Q: The target is Prp, the ribosomal processing cysteine protease from Eubacteriales, and the sequence here may be one domain of it. The binder is a nanobody of 113 residues, numbered straight along the chain rather than by an antibody scheme.
Target sequence: MLTARFKLDRQDRVVSFHLDGHAGTAVKGENIICAAASAIAQTAIGSLQDIARIEPDYQAEDGLIRCQVLYNSEDRDQLIQAASLMGSVRIGCMQLEDSYGSQYITCIDER
Starting nanobody: DVQLQASGGGSVQAGGSLRLSCVASQNISRFFAVGWYRQVPGSQRERVALILLGIPKYAGSVEGRFTISRDNAKNSIYLQMNNLKPEDSAVYYCRARGGREYWGQGTQVTVSS

This is the structural model for those sequences.
Amino acid sequence: MLTARFKLDRQDRVVSFHLDGHAGTAVKGENIICAAASAIAQTAIGSLQDIARIEPDYQAEDGLIRCQVLYNSEDRDQLIQAASLMGSVRIGCMQLEDSYGSQYITCIDER
Amino acid sequence: DVQLQASGGGSVQAGGSLRLSCVASQNISRFFAVGWYRQVPGSQRERVALILLGIPKYAGSVEGRFTISRDNAKNSIYLQMNNLKPEDSAVYYCRARGGREYWGQGTQVTVSS
Repeated sequence: MLTARFKLDRQDRVVSFHLDGHAGTAVKGENIICAAASAIAQTAIGSLQDIARIEPDYQAEDGLIRCQVLYNSEDRDQLIQAASLMGSVRIGCMQLEDSYGSQYITCIDER
Repeated sequence: DVQLQASGGGSVQAGGSLRLSCVASQNISRFFAVGWYRQVPGSQRERVALILLGIPKYAGSVEGRFTISRDNAKNSIYLQMNNLKPEDSAVYYCRARGGREYWGQGTQVTVSS
């Protein structure tokens, strides 16, 4: 099972996300779901770097992807881009949860 | 906030039909998922039918018998339930999900043998 945790600020922007899934749980279809969630998360990290020109604090390894953005830029366009990219990960993971069910991927919001 | 009002439940004999309705207080086009769930006492709430990004999905136990639909102009979600069985007896809850998740209050469906 994959767990997707999202920390939200008072403006409902995603400050950080943490995707944690353990290999070795033999649930049918789990590899496809982990690949989909990883693609969503890594696309956002790459887009933060290449489109928003923001270097996030992130870690990506087997069974773990985490990413954090501070929203401390004075460039309004960068802040909007970063918030949109981070928010897209949350929306994508929630759509995966509804598509496959909570036994495969569970999304949790934290404040 | 969004409020969901579910209706259309009742008692029917096995083989009968019911149509559930759920009216939202706001425009439902903003939600990426709308659906119906059901719960019997002592069990977890289970998904019955879902429209996800316009694509309907059904639990195997109801496929071919139930039809989910939505009417964005009326802010309404429907569940047509045909060929009802006693195991379909439950409280049915409508659900809408976007950035947040909203649930209706439930409507009881009771199917007699």
How does the starting design sit?

A: In the model, it lies mostly along a target helix, where Arg90, Ile91, Met94, Gln95, Glu97, Asp98 and Ser99 face it, with the loop at Asp12 to Val14 nearby. From CDR1, the binder's Phe32 packs on Ile91, Met94 and Gln95. In CDR2, Leu50 and Leu52 rest against Asp98, and Leu52 also reaches Ser99. In CDR3, Arg95 forms a salt bridge with Asp98, Arg97 does so with both Glu97 and Asp98, and the backbone of Gly99 hydrogen-bonds to Arg90. Framework residue Arg47 hydrogen-bonds to the backbone of Asp98. One awkward spot is the binder's Arg100, which lies near the target's Arg111, a like charge.

Q: How are changes judged?

A: By computation alone: a structure prediction model rates the interface of each variant, and neither the structures nor the binding changes are measured. Each trial is compared with the incumbent, the best design so far.

Q: The first trial pairs two mutations, Leu50 to Pro in CDR2 and Arg97 to Gln in CDR3. What is at stake?

A: Leu50 packs on the target's Asp98. Arg97 packs on Met94, hydrogen-bonds to its backbone, and bridges to Glu97 and Asp98. The pair is predicted to destabilize the complex severely, so the starting design remains the incumbent. The model finds no arrangement it trusts, which leaves no new contacts to read. Glutamine has no charge to offer the two acids, a likely part of the problem, but the trial cannot divide the blame.

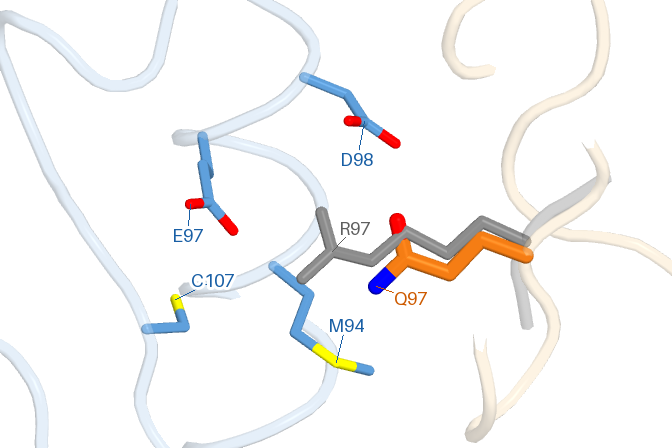
Arg97 to Gln, with the old side chain gray, the new one orange and target residues Met94, Glu97, Asp98 and Cys107 blue; the variant is laid onto the earlier design's pose. Each close-up shows one of several predicted models, with close polar atoms joined by dashes; the description keeps to bonds found in a majority of the models.

Q: What about Arg97 to Lys alone, which keeps the positive charge?

A: The arginine being replaced has the same contacts with Met94, Glu97 and Asp98. Computed binding goes down sharply, and the incumbent stands. Again no reliable pose emerges. Charge alone therefore seems insufficient; arginine's broader group, able to form more hydrogen bonds, probably matters too.

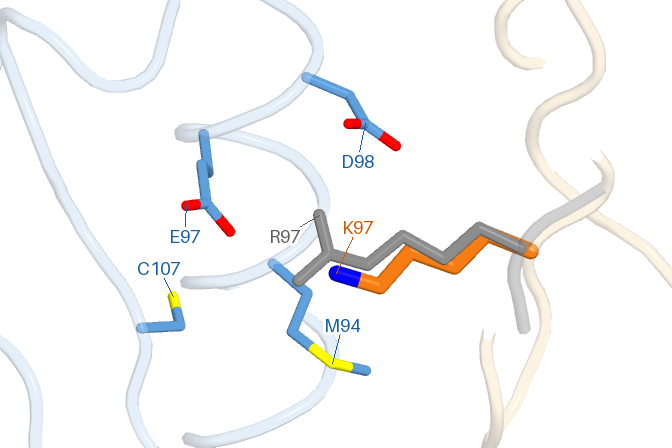
Arg97 to Lys beside target residues Met94, Glu97, Asp98 and Cys107, with the variant laid onto the earlier design's pose.

Q: Next is Leu52 to Tyr, in CDR2. Could an aromatic ring do more there?

A: Leu52 packs on the target's Asp98 and Ser99. The calculation strongly disfavors the tyrosine, and the incumbent is unchanged. The model cannot place this variant with confidence. The much larger side chain may simply not fit where leucine did.

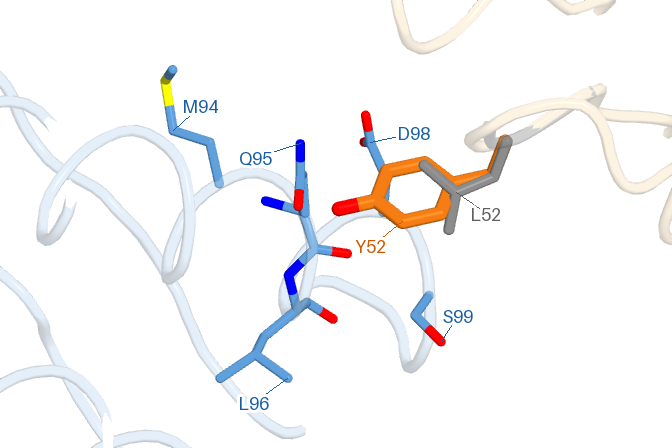
Leu52 to Tyr near target residues Met94, Gln95, Leu96, Asp98 and Ser99, with the variant laid onto the earlier design's pose.

Q: And Ala33 to Glu, in CDR1?

A: Ala33 makes only slight contact with the target's Asp98. The mutation is predicted to be highly damaging, so it is not carried forward. No dependable pose is available, but a plausible reason is charge: glutamate puts a second negative group near Asp98.

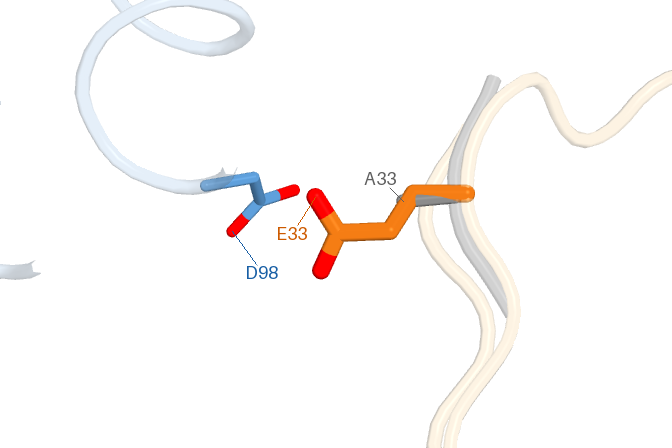
Ala33 to Glu facing the target's Asp98, with the variant laid onto the earlier design's pose.

Q: Now Gly99 to Tyr, in CDR3. Glycine has no side chain, so what does it contribute?

A: Only its backbone takes part, with a hydrogen bond to the target's Arg90. The tyrosine is predicted to be greatly advantageous, and this design becomes the incumbent. The backbone bond stays, while the new side chain packs on Asp12, Arg90 and Ile91 and hydrogen-bonds to the backbone of Asp12. The binder's Arg97 also gains packing on Asp98. The likely benefit is a large aromatic surface with a polar hydroxyl, where before there was no side chain.

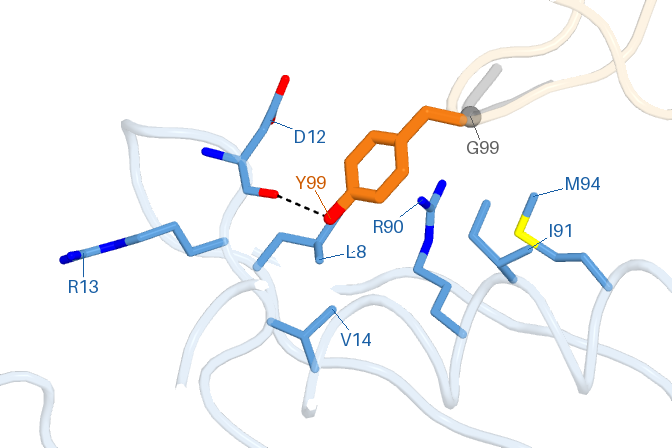
Gly99 to Tyr among target residues Leu8, Asp12, Arg13, Val14, Arg90, Ile91 and Met94.

Q: With Tyr99 in place, the next mutation is Arg97 to Gly. Is the arginine still needed?

A: In this incumbent, Arg97 packs on the target's Met94 and Asp98, hydrogen-bonds to the Met94 backbone, and bridges to Glu97 and Asp98. Its removal is strongly disfavored by the calculation, and the incumbent holds. No firm pose is found. Glycine offers neither charge nor side-chain surface, which would account for the loss.

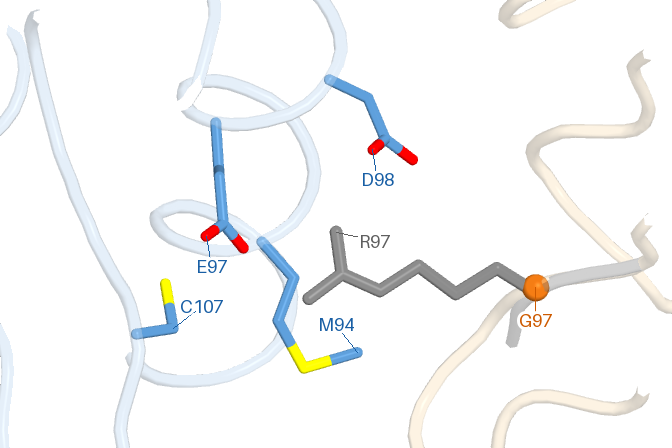
Arg97 to Gly beside target residues Met94, Glu97, Asp98 and Cys107, with the variant laid onto the earlier design's pose.

Q: What if Arg97 becomes Met while its neighbor Gly98 becomes Thr?

A: Arg97 has the contacts just described, and Gly98 only grazes the target's Ile91 and Met94. Together the two mutations send computed binding down by a large margin, so neither is kept. The model offers no pose to trust. Methionine is long but uncharged, so it cannot pair with Glu97 and Asp98; whether threonine adds to the harm is unresolved.

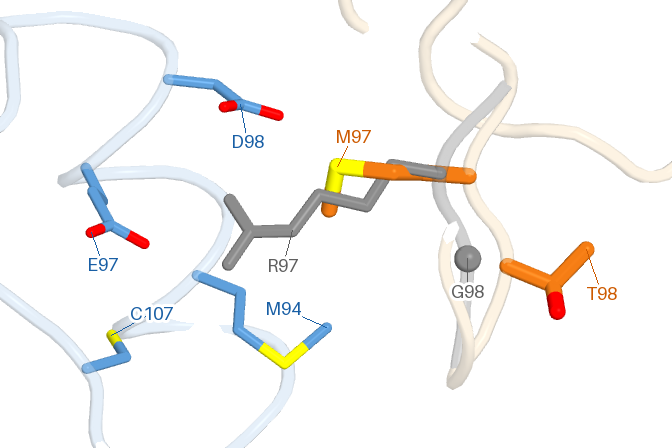
Arg97 to Met, made with Gly98 to Thr, beside target residues Met94, Glu97, Asp98 and Cys107, with the variant laid onto the earlier design's pose.

Q: Leu52 to Arg would put a positive charge near the target's Asp98. How does that fare?

A: Leu52 still packs on Asp98 and Ser99. The mutation is predicted to destabilize the complex severely, and the incumbent is retained. There is no confident placement of the arginine. As with tyrosine, a larger side chain appears poorly suited to this position, even with a charge opposite to that of Asp98.

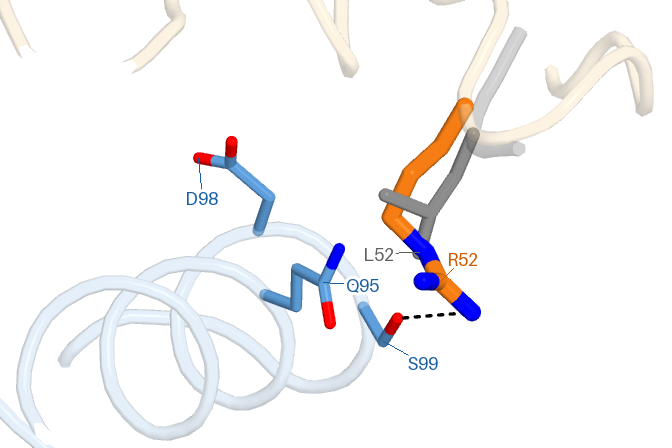
Leu52 to Arg near target residues Gln95, Asp98 and Ser99.

Q: Tyr99 to Phe removes just the hydroxyl. What does the tyrosine have to lose?

A: It packs on the target's Asp12, Arg90 and Ile91, its side chain hydrogen-bonds to the Asp12 backbone, and its own backbone bonds to Arg90. Phenylalanine is predicted to be damaging, though not drastically, and Tyr99 stays. The ring still packs on Asp12 and Arg90, and the backbone bond survives, but the Asp12 hydrogen bond and the Ile91 packing go. Elsewhere, the binder's Leu53 gains packing on Gln95, while Arg97 loses its packing on Asp98. The missing hydroxyl is the simplest explanation.

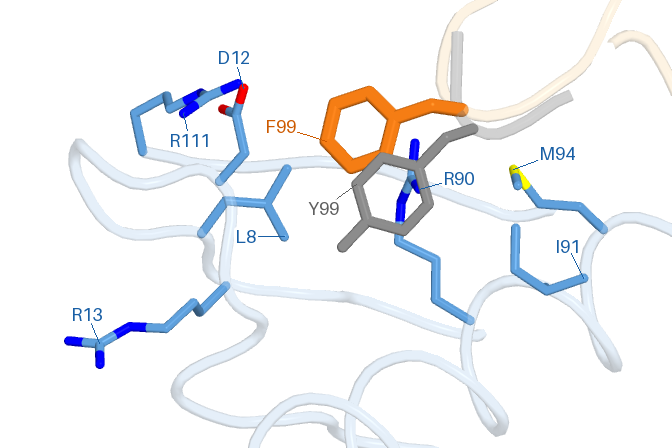
Tyr99 to Phe among target residues Leu8, Asp12, Arg13, Arg90, Ile91, Met94 and Arg111.

Q: And Tyr99 to Glu, which is polar but not aromatic?

A: The same tyrosine contacts are at risk. Computed binding goes down clearly, and the incumbent does not change. Only the backbone hydrogen bond to the target's Arg90 is left; glutamate's side chain makes no contact of note. The loss of the aromatic surface probably explains much of this.

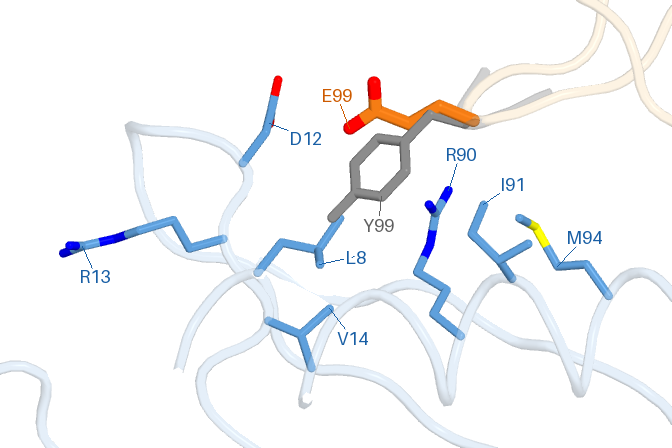
Tyr99 to Glu among target residues Leu8, Asp12, Arg13, Val14, Arg90, Ile91 and Met94.

Q: Back to CDR1, with Ala33 to Ser. Is a single hydroxyl enough to matter?

A: Ala33 has little more than a passing contact with the target's Asp98. The calculation favors the serine, and the design carrying it becomes the incumbent. Ser33 hydrogen-bonds to Asp98, and the binder's Lys57 now packs on Ser99. A small, neutral, polar side chain seems to suit the space beside this acid.

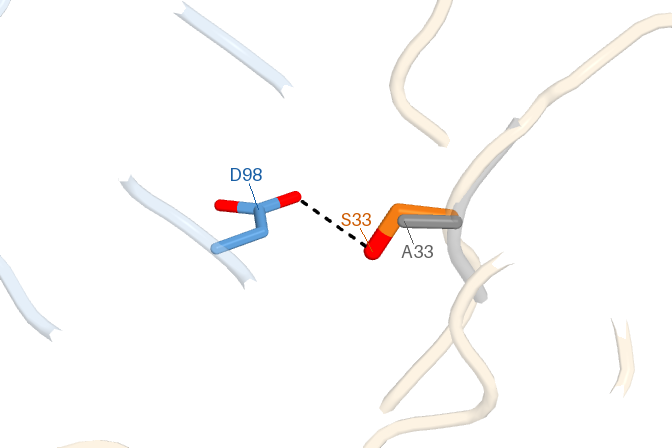
Ala33 to Ser facing the target's Asp98.

Q: Then how does Ser33 to Ile compare?

A: Ser33 brings the hydrogen bond to Asp98. Its replacement is predicted to be severely damaging, so the serine stays. The pose is too uncertain to interpret. Isoleucine is bulkier and cannot form that hydrogen bond, and either property could be to blame.

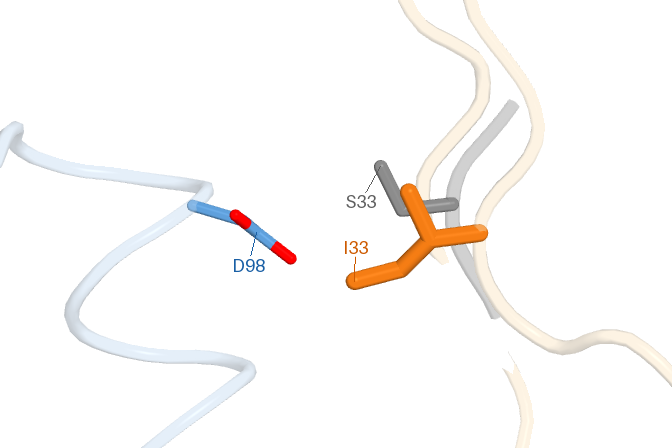
Ser33 to Ile facing the target's Asp98.

Q: Phe32 to Leu keeps the position hydrophobic. Is that sufficient?

A: Phe32, in CDR1, packs on the target's Ile91, Met94 and Gln95. According to the calculation, leucine is strongly disfavored, and the incumbent keeps its phenylalanine. Leu32 packs only on Ile91. Its smaller, non-aromatic side chain probably covers too little of the helix.

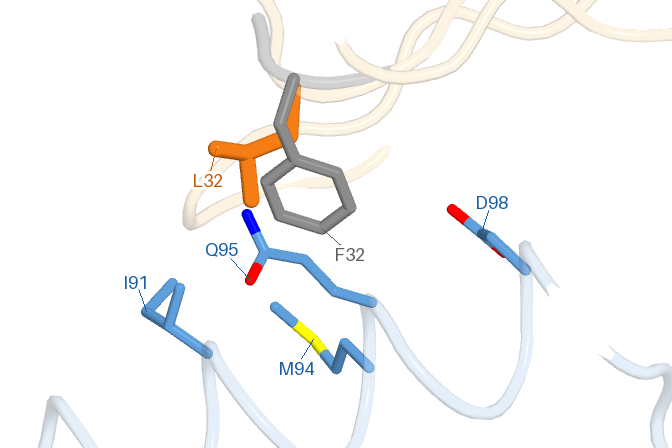
Phe32 to Leu near target residues Ile91, Met94, Gln95 and Asp98.

Q: Next come two CDR3 arginines at once, Arg95 to His and Arg97 to Gln.

A: Arg95 bridges to the target's Asp98. Arg97 bridges to both Glu97 and Asp98, packs on Met94 and Asp98, and hydrogen-bonds to the Met94 backbone. A steep drop in computed binding follows, and both arginines remain in the incumbent. The model settles on no credible pose. The pair weakens the positive charge facing two acids, a likely cause, but the separate effects are not known.

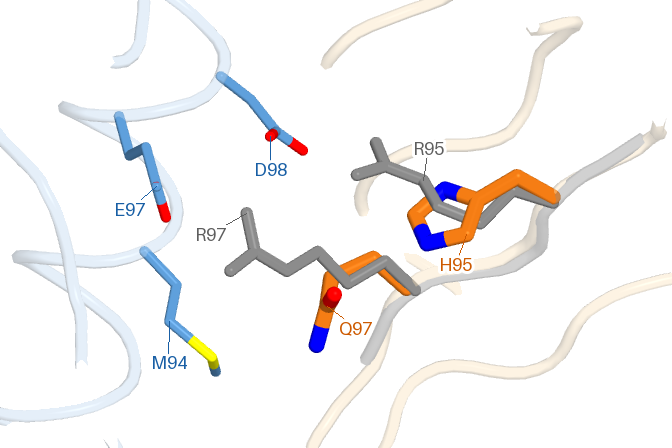
Arg95 to His and Arg97 to Gln near target residues Met94, Glu97 and Asp98, with the variant laid onto the earlier design's pose.

Q: What about Phe32 to Met together with Tyr99 to Arg?

A: Phe32 packs on Ile91, Met94 and Gln95. Tyr99 now packs on Asp12 and Ile91, with its side-chain bond to the Asp12 backbone and its backbone bond to Arg90. The double mutation is predicted to destabilize the complex greatly, and it is dropped. Met32 still packs on Met94 and Gln95, but Arg99 keeps only the backbone bond. Other binder contacts vanish too: Arg47 with the Asp98 backbone, Leu52 with Asp98, and the salt bridge from Arg100 to Asp12. Both mutations give up an aromatic ring, though their shares cannot be separated.

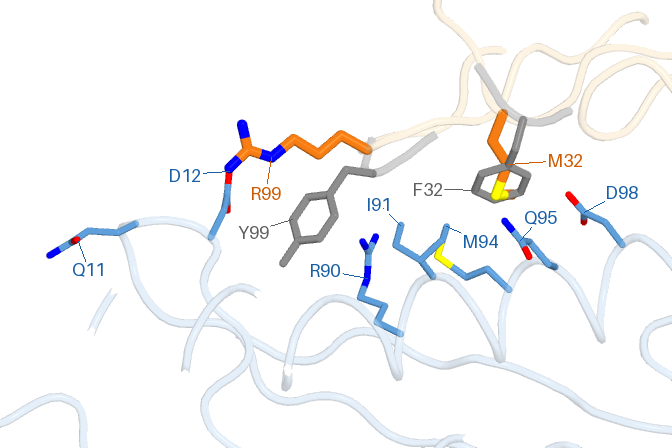
Phe32 to Met and Tyr99 to Arg among target residues Gln11, Asp12, Arg90, Ile91, Met94, Gln95 and Asp98.

Q: Leu52 to Arg comes up again, now with Ser33 in the background. Does that alter the picture?

A: Leu52 has its usual packing on the target's Asp98 and Ser99. The arginine is again predicted to be highly damaging, and the incumbent stays put. This time its contacts can be read: it packs on Gln95 and Ser99 and hydrogen-bonds to Ser99, but no longer packs on Asp98. These gains do not make up for the change, and the contacts alone do not fully show why.

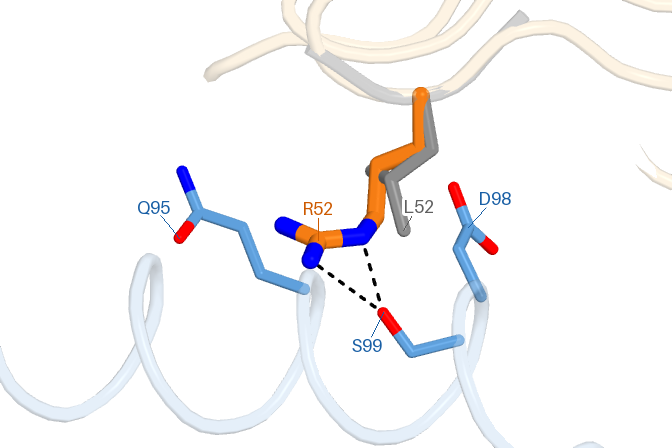
Leu52 to Arg near target residues Gln95, Asp98 and Ser99.

Q: Now Ser33 to Val is combined with Tyr99 to Asn.

A: Ser33 hydrogen-bonds to Asp98, while Tyr99 packs on Asp12 and Ile91 and holds its two hydrogen bonds. The combination is heavily disfavored by the calculation, so the incumbent survives. No pose is firm enough to describe. Valine cannot replace serine's hydrogen bond, and asparagine lacks the aromatic ring; which loss counts for more is open.

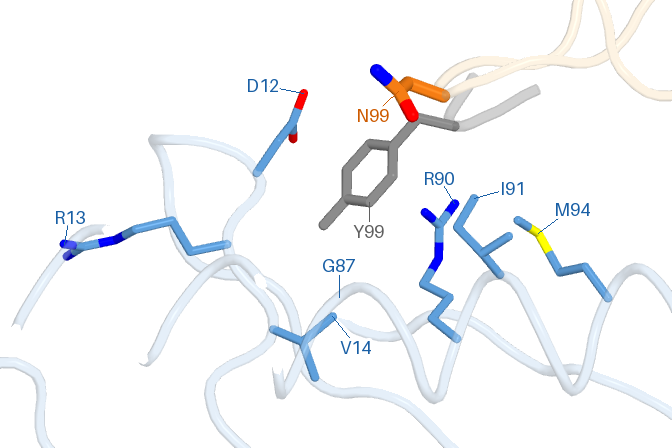
Tyr99 to Asn, made with Ser33 to Val, among target residues Asp12, Arg13, Val14, Gly87, Arg90, Ile91 and Met94, with the variant laid onto the earlier design's pose.

Q: Could Leu50 to Lys make up for Arg95 to Asn by supplying a charge from CDR2?

A: Leu50 now has only marginal contact with the target's Asp98, whereas Arg95 forms a salt bridge with it. Computed binding falls steeply, and neither mutation is adopted. The model gives no reliable pose. Asparagine cannot form the salt bridge, and the new lysine evidently does not compensate, but the two effects remain entangled.

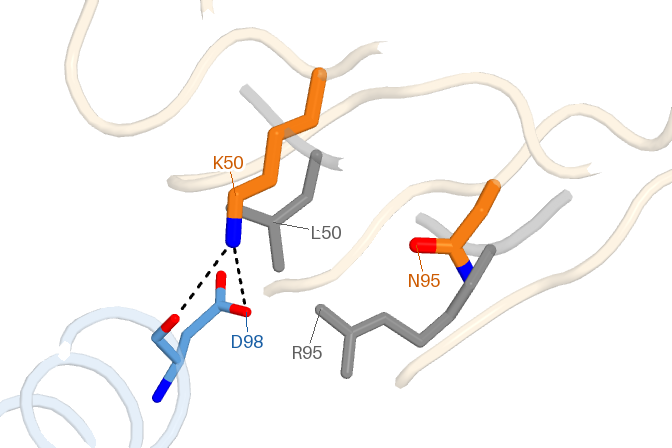
Leu50 to Lys and Arg95 to Asn near the target's Asp98.

Q: Next is a CDR2 pair, Leu52 to Ile and Ile55 to Arg.

A: Leu52 packs on Asp98 and Ser99, while Ile55 has no steady contact with the target. The pair is predicted to be advantageous, and it becomes the incumbent. Ile52 keeps the packing on Asp98 and Ser99, and Arg55 still has no steady contact. The binder's Leu53 gains packing on Gln95, but Arg97 loses its hydrogen bond to the Met94 backbone. These mixed changes do not explain the gain, nor can it be assigned to either mutation.

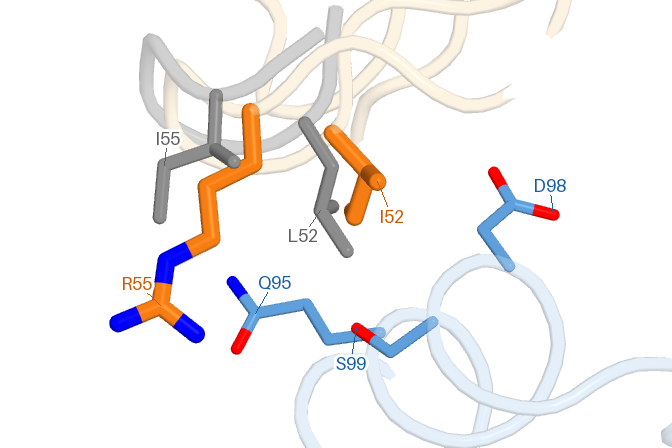
Leu52 to Ile and Ile55 to Arg near target residues Gln95, Asp98 and Ser99.

Q: Which design is best overall, then?

A: This one, with Ser33, Ile52, Arg55 and Tyr99. It is predicted to bind far better than the starting design, and its modelled interface is confident.
Final nanobody: DVQLQASGGGSVQAGGSLRLSCVASQNISRFFSVGWYRQVPGSQRERVALIILGRPKYAGSVEGRFTISRDNAKNSIYLQMNNLKPEDSAVYYCRARGYREYWGQGTQVTVSS

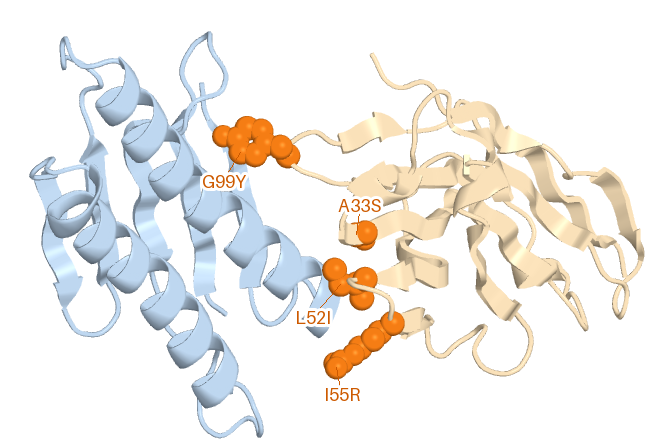
The whole final complex, with the target pale blue, the binder pale orange and the side chains that differ from the start shown as orange spheres.

Q: What does this target want from a binder?

A: The predictions favor positive charge facing the target's Glu97 and Asp98. Position 97 wants arginine: lysine and glycine each fail there alone, and glutamine and methionine fail in combinations. Arg95 also appears valuable for its bridge to Asp98, though it is only ever changed alongside another residue.

Position 32 favors phenylalanine against Ile91, Met94 and Gln95; leucine falls short alone, and methionine does so in a pair. Position 99 favors tyrosine, whose ring and hydroxyl both seem useful near Asp12 and Ile91. Phenylalanine is the closest substitute tried, yet is still predicted to be worse.

Beside Asp98, position 33 calls for something small and polar, such as serine, rather than an acid or a bulky aliphatic residue. Position 52 suits a mid-sized aliphatic side chain, leucine or isoleucine, and not tyrosine or arginine. Any advantage of isoleucine over leucine is uncertain, because it arrives with Arg55. Position 50 is less clear, since proline and lysine are tried there only in pairs. Arg100 is never varied, but its salt bridge with Asp12 in the final model is a reason to keep it.